Researcher: The target is a KTSC domain-containing protein from Enterobacteriaceae, and its site is a patch of strands and loops beside the end of a helix. The binder is a nanobody.

Target sequence: MKRHPVQSKTFKSAGYDPTCSIMEIEYANGRVEQFLGVPAKTWQTFLMSNEKESWFSNNIKSSFFKVAVS

Starting nanobody: EVQLVESGGGVVQPGRSLRLSCAASGFTVSSNRMSWVRQAPGKGLEWIGDIFKDGTTDYNPSLKSLVTISRDDSTNTLYLQMNSLRAEDTAIYYCAKEMPTGDDYDYLWGKGTLVTVSS

Here is the predicted structure of the unmutated complex.
Amino acid sequence: MKRHPVQSKTFKSAGYDPTCSIMEIEYANGRVEQFLGVPAKTWQTFLMSNEKESWFSNNIKSSFFKVAVS
Amino acid sequence: EVQLVESGGGVVQPGRSLRLSCAASGFTVSSNRMSWVRQAPGKGLEWIGDIFKDGTTDYNPSLKSLVTISRDDSTNTLYLQMNSLRAEDTAIYYCAKEMPTGDDYDYLWGKGTLVTVSS
């Protein structure tokens, strides 16, 4: 999955595959996780959020199954 | 002990239908959010859909017209019905149970069942 840099203290990059409905996060420490079943609207809202860390925790981390990639 | 055992895979011809089963033990399927996920050879994961505790379902929009998730509480079994199978549906199919670990949601999933769609 192709990831793009994001401006965040916690996240290094993020990506989304709308065909697979999978969001991918690379953390500042280099860990990578995937989140399953993420709607495209949820991804778009994450991208536009001014408070990405808190929004992610409240809306993605708590709501979608996580798979560790690395 | 908590287990998920997928079954019903095999070789099928394009255009046919197939129902996969996921037998659960050590927990109650209807008390958990359950998922189906697949992985085609050499590709990443693809989310198929979820069934929630209240029985409602949510599907990957790319697959919604082709798949149906259901469960049978009397046999504690999760099902995936797949219709109009295509070669690109060849994959290992996994059922998965939510598995909270501290502040996160994680998966428990089985070893999967292989579906090969071939003429």

How do they meet?

Modeller: All structures and binding effects here come from a prediction model, not from laboratory measurement. Numbering is sequential along each chain, with no antibody scheme. The binder's framework, around W47, lies against target C20, S21, L36 and G37. Its CDR1 loop reaches target S63 and F65, while CDR3 runs along the stretch from target K61 to V67. Each candidate is compared with the baseline, the best design so far.

Researcher: Binder E98, in CDR3, rests against target F65. Is E98→Y an upgrade?

Modeller: No, it is a predicted downgrade. No reliable bound arrangement emerges, so I can only infer that the ring is too bulky beside F65.

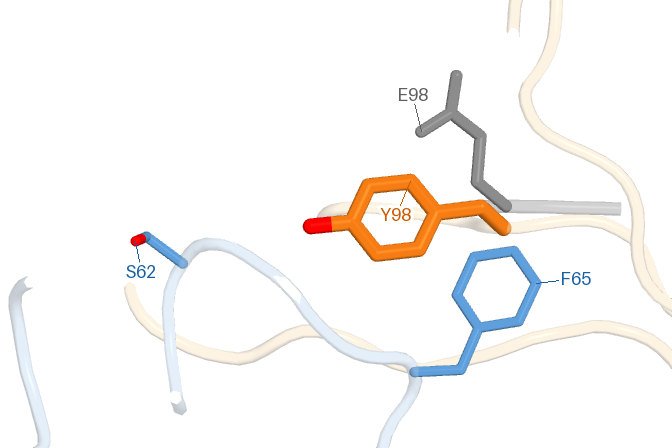
Binder E98→Y near target S62 and F65, with the old side chain gray, the new one orange and target residues blue. Each close-up shows one of several predicted models, with close polar atoms joined by dashes; some don't hold up in repeat predictions, and the text doesn't count them.

Researcher: In CDR1, binder R33 hydrogen-bonds to the target's S63 backbone and touches F65. In CDR3, D104 forms salt bridges with target K61 and K66. What is the net effect of R33→Q with D104→Y?

Modeller: A large net loss in predicted binding, with no dependable placement. Both mutations remove a charged group from the interface, and their effects cannot be separated.

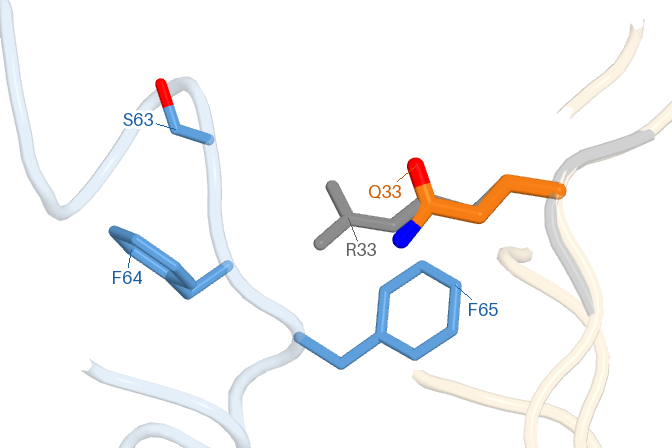
Binder R33→Q overlaid on the baseline pose, with target S63, F64 and F65.

Researcher: Binder S35, in CDR1, also touches target F65. Does S35→D strengthen the hold?

Modeller: No, modelled binding gets much weaker. The new contacts are uncertain, but burying a carboxylate against a phenyl ring probably costs it water without supplying a partner.

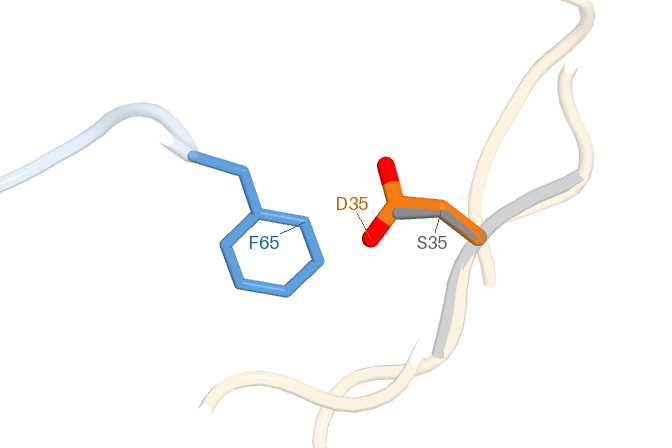
Binder S35→D overlaid on the baseline pose, with target F65.

Researcher: Binder D103, in CDR3, only grazes target K61. Is D103→F an upgrade?

Modeller: No, a computed downgrade, with the docking unresolved. Such a marginal contact explains little, though negative charge near the lysine may help.

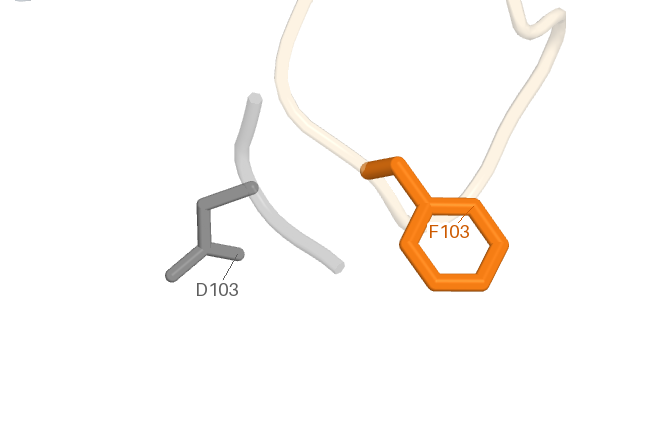
Binder D103→F, with no target residue close enough to draw.

Researcher: Binder Y105, in CDR3, lies against target S62 and shares a backbone hydrogen bond with target K66. What is the net effect of Y105→E plus R33→W, replacing the arginine that meets target S63 and F65?

Modeller: A large net loss is predicted, and the geometry is unclear. Tryptophan may fail to replace arginine's hydrogen bond, or glutamate may lack the surface tyrosine provides. Either or both could be responsible.

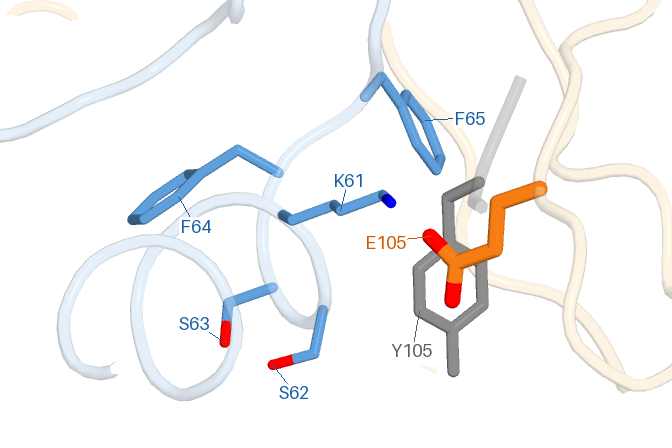
Binder Y105→E overlaid on the baseline pose, with target K61 through F65.

Researcher: Does Y105→S alone, removing the ring beside target S62, strengthen the hold?

Modeller: No, binding is expected to weaken, and no trustworthy complex results. Serine can in principle make the same backbone bond, which suggests that the tyrosine side chain itself contributes.

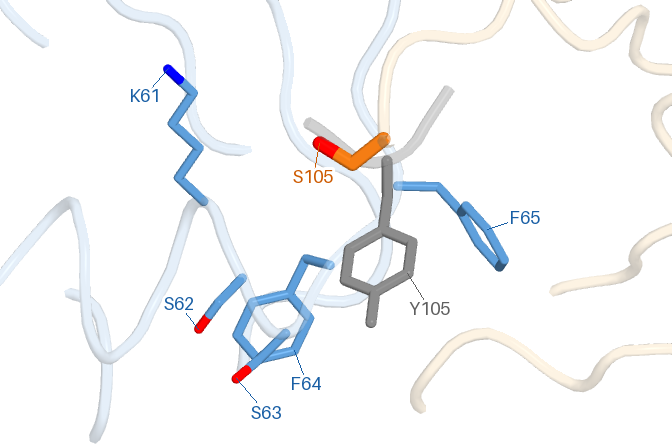
Binder Y105→S with target K61 through F65.

Researcher: Is E98→R, reversing the binder's charge next to target F65, an upgrade?

Modeller: No, a steep predicted downgrade, without a settled binding position. Like tyrosine, arginine may be too large here, and its charge may also suit the nearby target lysines poorly.

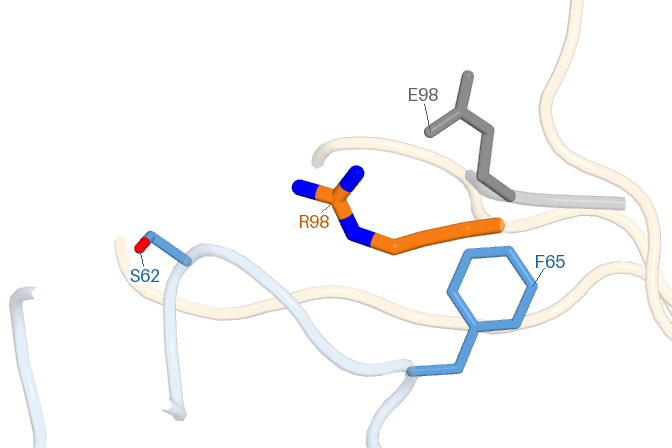
Binder E98→R overlaid on the baseline pose, with target S62 and F65.

Researcher: What is the net effect of R33→Y alone, where the binder bonds to target S63 and leans on F65?

Modeller: A large net loss in computed binding. The contacts cannot be read reliably, but arginine's flexible reach to a backbone oxygen is probably hard for a rigid ring to copy.

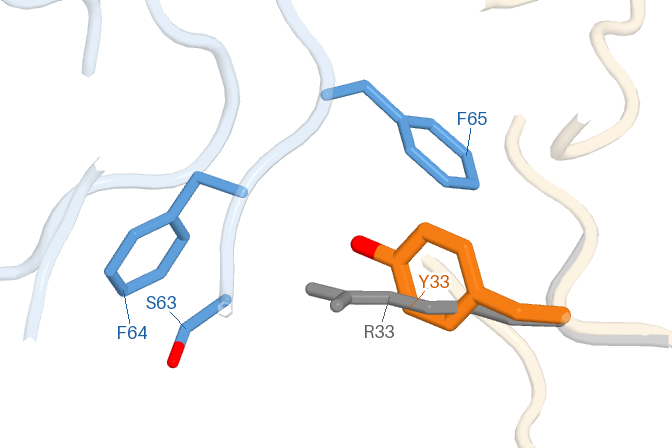
Binder R33→Y overlaid on the baseline pose, with target S63, F64 and F65.

Researcher: Does E98→A, shortening the side chain against target F65, strengthen the hold?

Modeller: Yes, predicted binding strengthens, and this candidate becomes the baseline. Alanine still touches F65. Binder W109 now meets target V67 and binder D104 settles against target K61, although binder S62 loses its hydrogen bond to the target's T19 backbone. Given the tyrosine and arginine results, a small nonpolar group probably lets the surfaces fit more closely.

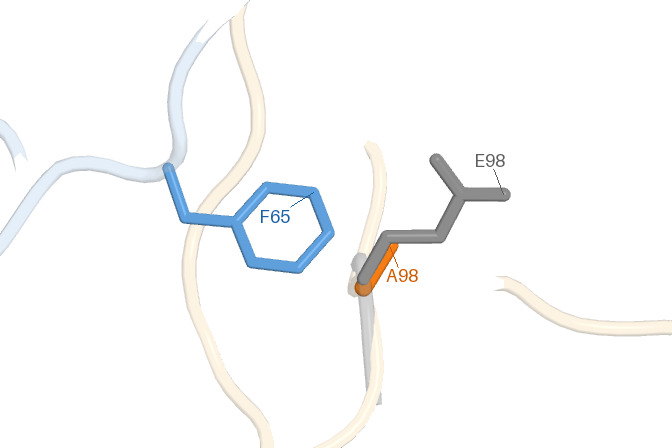
Binder E98→A with target F65.

Researcher: Binder D104 now lies against target K61 and K66, with a salt bridge to K61. Is D104→W an upgrade?

Modeller: No, it is modelled as a downgrade. Tryptophan touches both lysines but cannot form a salt bridge, and its broad surface apparently fails to compensate.

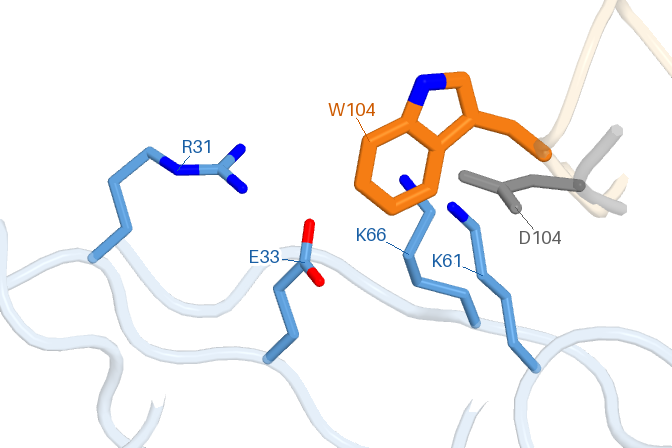
Binder D104→W with target R31, E33, K61 and K66.

Researcher: What is the net effect of D104→L, beside those same target lysines?

Modeller: A large predicted net loss, leaving the binder's placement in doubt. Leucine offers neither aspartate's charge nor tryptophan's broad face, which may explain the size of the drop.

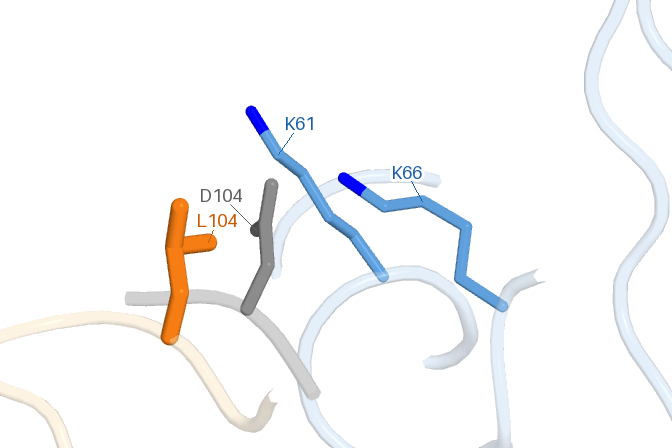
Binder D104→L with target K61 and K66.

Researcher: Binder Y107, in CDR3, covers target L36, F65 and V67. Does Y107→R strengthen the hold?

Modeller: No, computed binding gets far weaker, with no clear bound arrangement. A positive charge probably sits badly on this hydrophobic patch, especially near target K66.

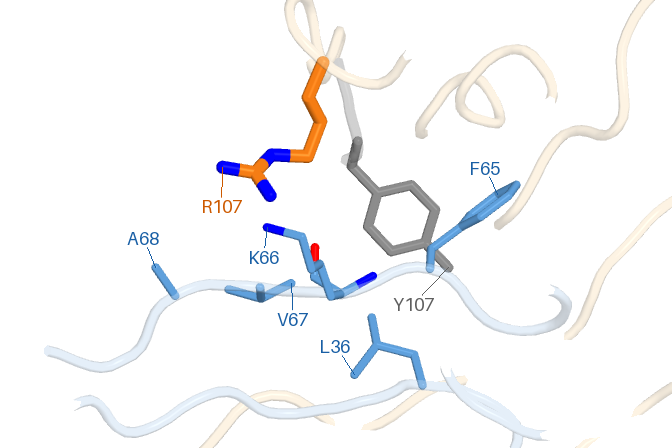
Binder Y107→R overlaid on the baseline pose, with target L36, F65, K66, V67 and A68.

Researcher: In this baseline, binder Y105 touches target F65 and bonds to the K66 backbone, while binder D104 pairs with target K61. Is D104→W with Y105→T an upgrade?

Modeller: No, a predicted downgrade. Tryptophan contacts target F35, K61 and K66, threonine keeps both of tyrosine's contacts, and binder S62 regains its bond to target T19. The missing salt bridge may outweigh those additions, as D104→W also loses alone.

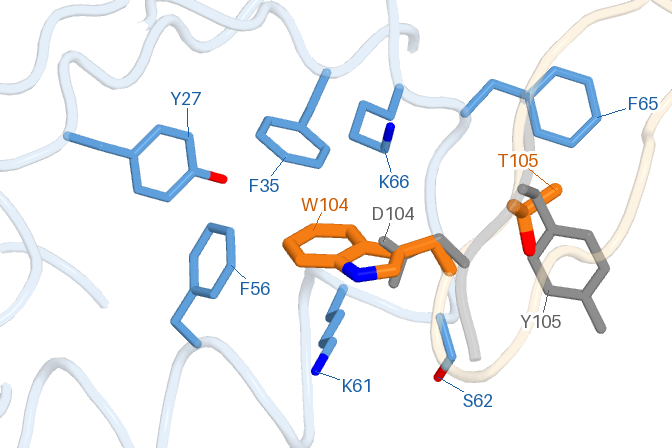
Binder D104→W and Y105→T with target Y27, F35, F56, K61, S62, F65 and K66.

Researcher: What is the net effect of Y105→G, at that contact with target F65 and K66?

Modeller: A large net loss in modelled binding, and the docking is uncertain. Glycine removes the side chain and probably loosens the backbone that pairs with K66.

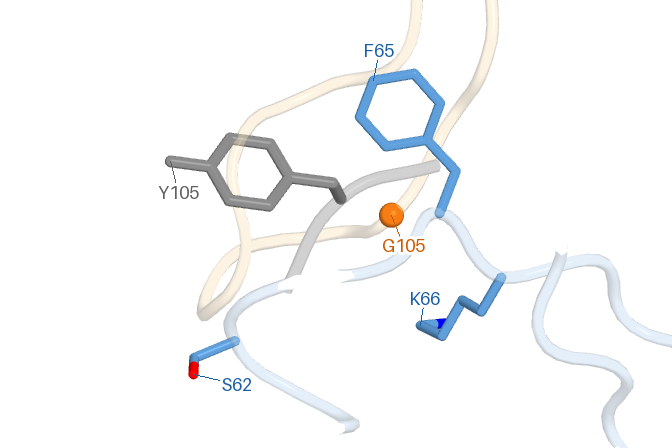
Binder Y105→G overlaid on the baseline pose, with target S62, F65 and K66.

Researcher: Does D104→P, replacing the aspartate against target K61 and K66, strengthen the hold?

Modeller: No, binding is predicted to get much weaker. With no dependable structure, my inference is that proline both removes the charge and distorts the loop beside binder Y105.

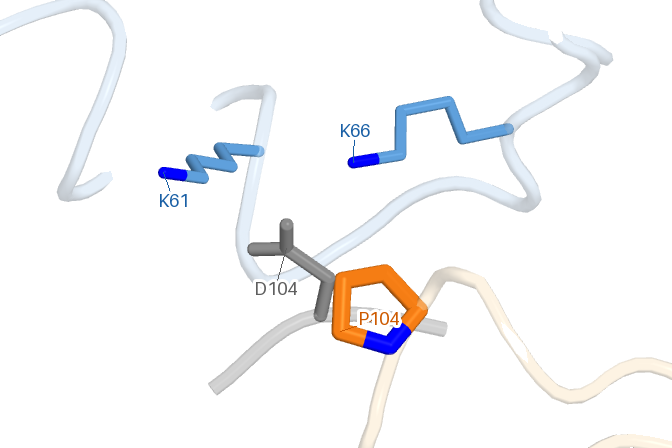
Binder D104→P with target K61 and K66.

Researcher: Binder A96, at the base of CDR3, has no consistent target contact, while Y107 covers target L36, F65 and V67. Is A96→L with Y107→Q an upgrade?

Modeller: Yes, a predicted upgrade, and both mutations join the baseline. Leucine reaches target F65, while glutamine hydrogen-bonds to the K66 backbone and still touches V67. Binder Y105 gains contact with target S63, and binder V37 loses target L36. Leucine may take over the hydrophobic role as glutamine adds a polar bond, but neither can be credited alone.

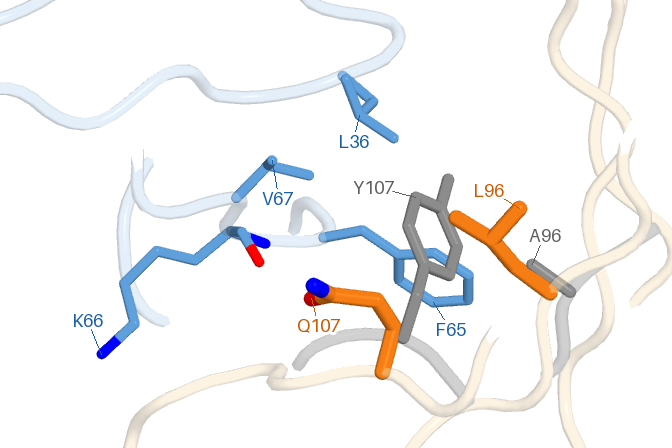
Binder A96→L and Y107→Q with target L36, F65, K66 and V67.

Researcher: What is the net effect of Q107→N, shortening the amide side chain that meets target K66 and V67?

Modeller: A net gain in predicted binding, so it is carried forward. Asparagine keeps the K66 backbone bond and gives up V67. Binder Y105 gains hydrogen bonds to the target backbone at F64 and K66, and binder D50 meets target F65. Meanwhile, binder D104 loses its contact and salt bridge with target K61, and Y105 leaves target S63. The shorter amide plausibly draws CDR3 into better register with the target backbone.

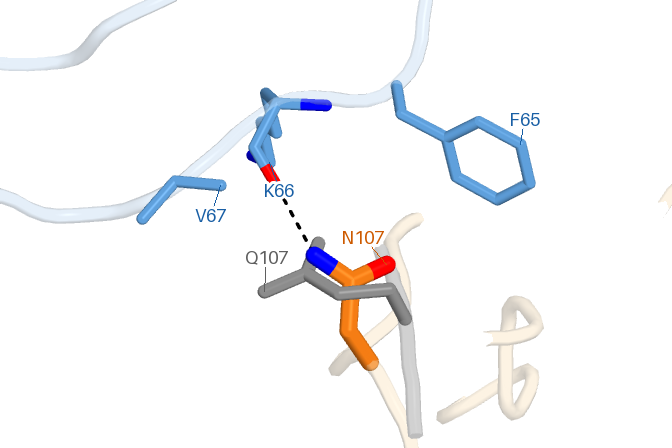
Binder Q107→N with target F65, K66 and V67.

Researcher: Binder L96 rests on target F65. Does L96→H strengthen the hold?

Modeller: No, modelled binding gets far weaker. Histidine still touches F65, but binder D50 no longer does, and binder Y105 loses its bond to target F64. A flat, polar ring probably fits this space less well than leucine and disturbs its neighbours.

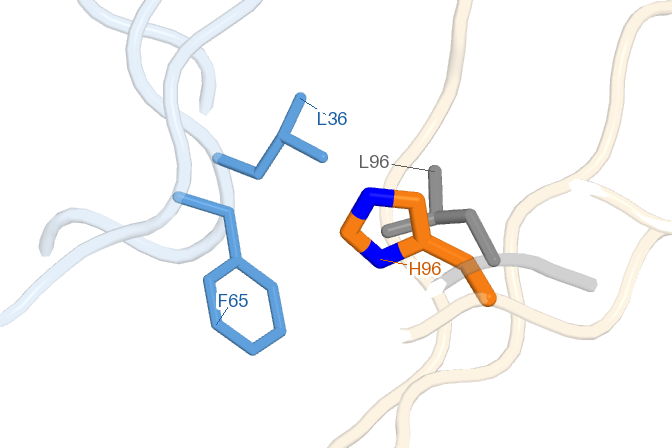
Binder L96→H with target L36 and F65.

Researcher: Binder K97, in CDR3, just brushes target F65. Is K97→I an upgrade?

Modeller: No, a computed downgrade. Isoleucine makes no lasting target contact, and binder D50 loses target F65. The contacts explain little, though the branched side chain might shift the loop.

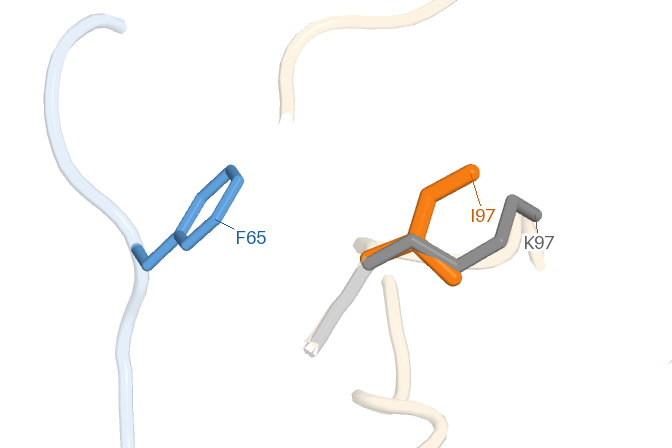
Binder K97→I with target F65.

Researcher: Which candidate is best overall?

Modeller: The one carrying A96→L, E98→A and Y107→N, whose predicted binding is far better than the start's, with a confidently modelled interface.

Its sequence: EVQLVESGGGVVQPGRSLRLSCAASGFTVSSNRMSWVRQAPGKGLEWIGDIFKDGTTDYNPSLKSLVTISRDDSTNTLYLQMNSLRAEDTAIYYCLKAMPTGDDYDNLWGKGTLVTVSS

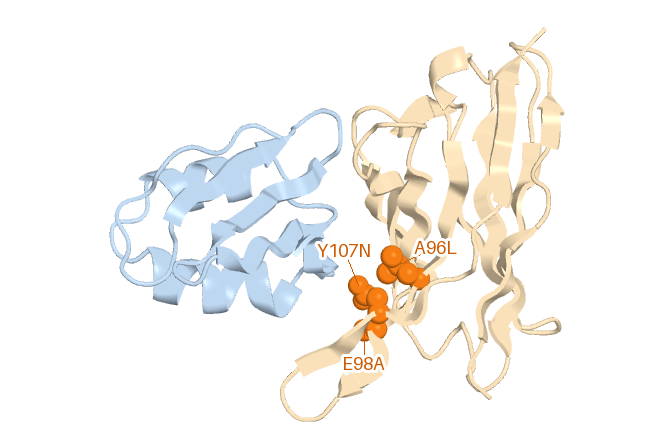
The whole final complex, with the target pale blue, the binder pale orange and side chains that differ from the start as orange spheres.

Researcher: What does this target want from a binder?

Modeller: The predictions favor a close fit around target F65, supplied by binder R33, S35, D50, L96 and A98. That means arginine at 33, which also bonds to the target's S63 backbone, small uncharged residues at 35 and 98, and an aliphatic leucine at 96.

They also favor hydrogen bonds to the target backbone at F64 and K66, through binder tyrosine at 105 and a short amide at 107. Aspartate at binder 104 pairs with a target lysine, K66 in the best design. Binder D103 and K97 are worth keeping despite their slight contacts. In the framework, L45 and W109 meet target V67, while E46, W47 and N60 hold the target's T19 to S21 stretch, though no candidate varies these.

The predictions argue against bulk at binder 98, an aromatic ring at 33, an acid at 35, histidine at 96 and arginine at 107. They also disfavor removing the negative charge at 104 or cutting 105 down to serine or glycine.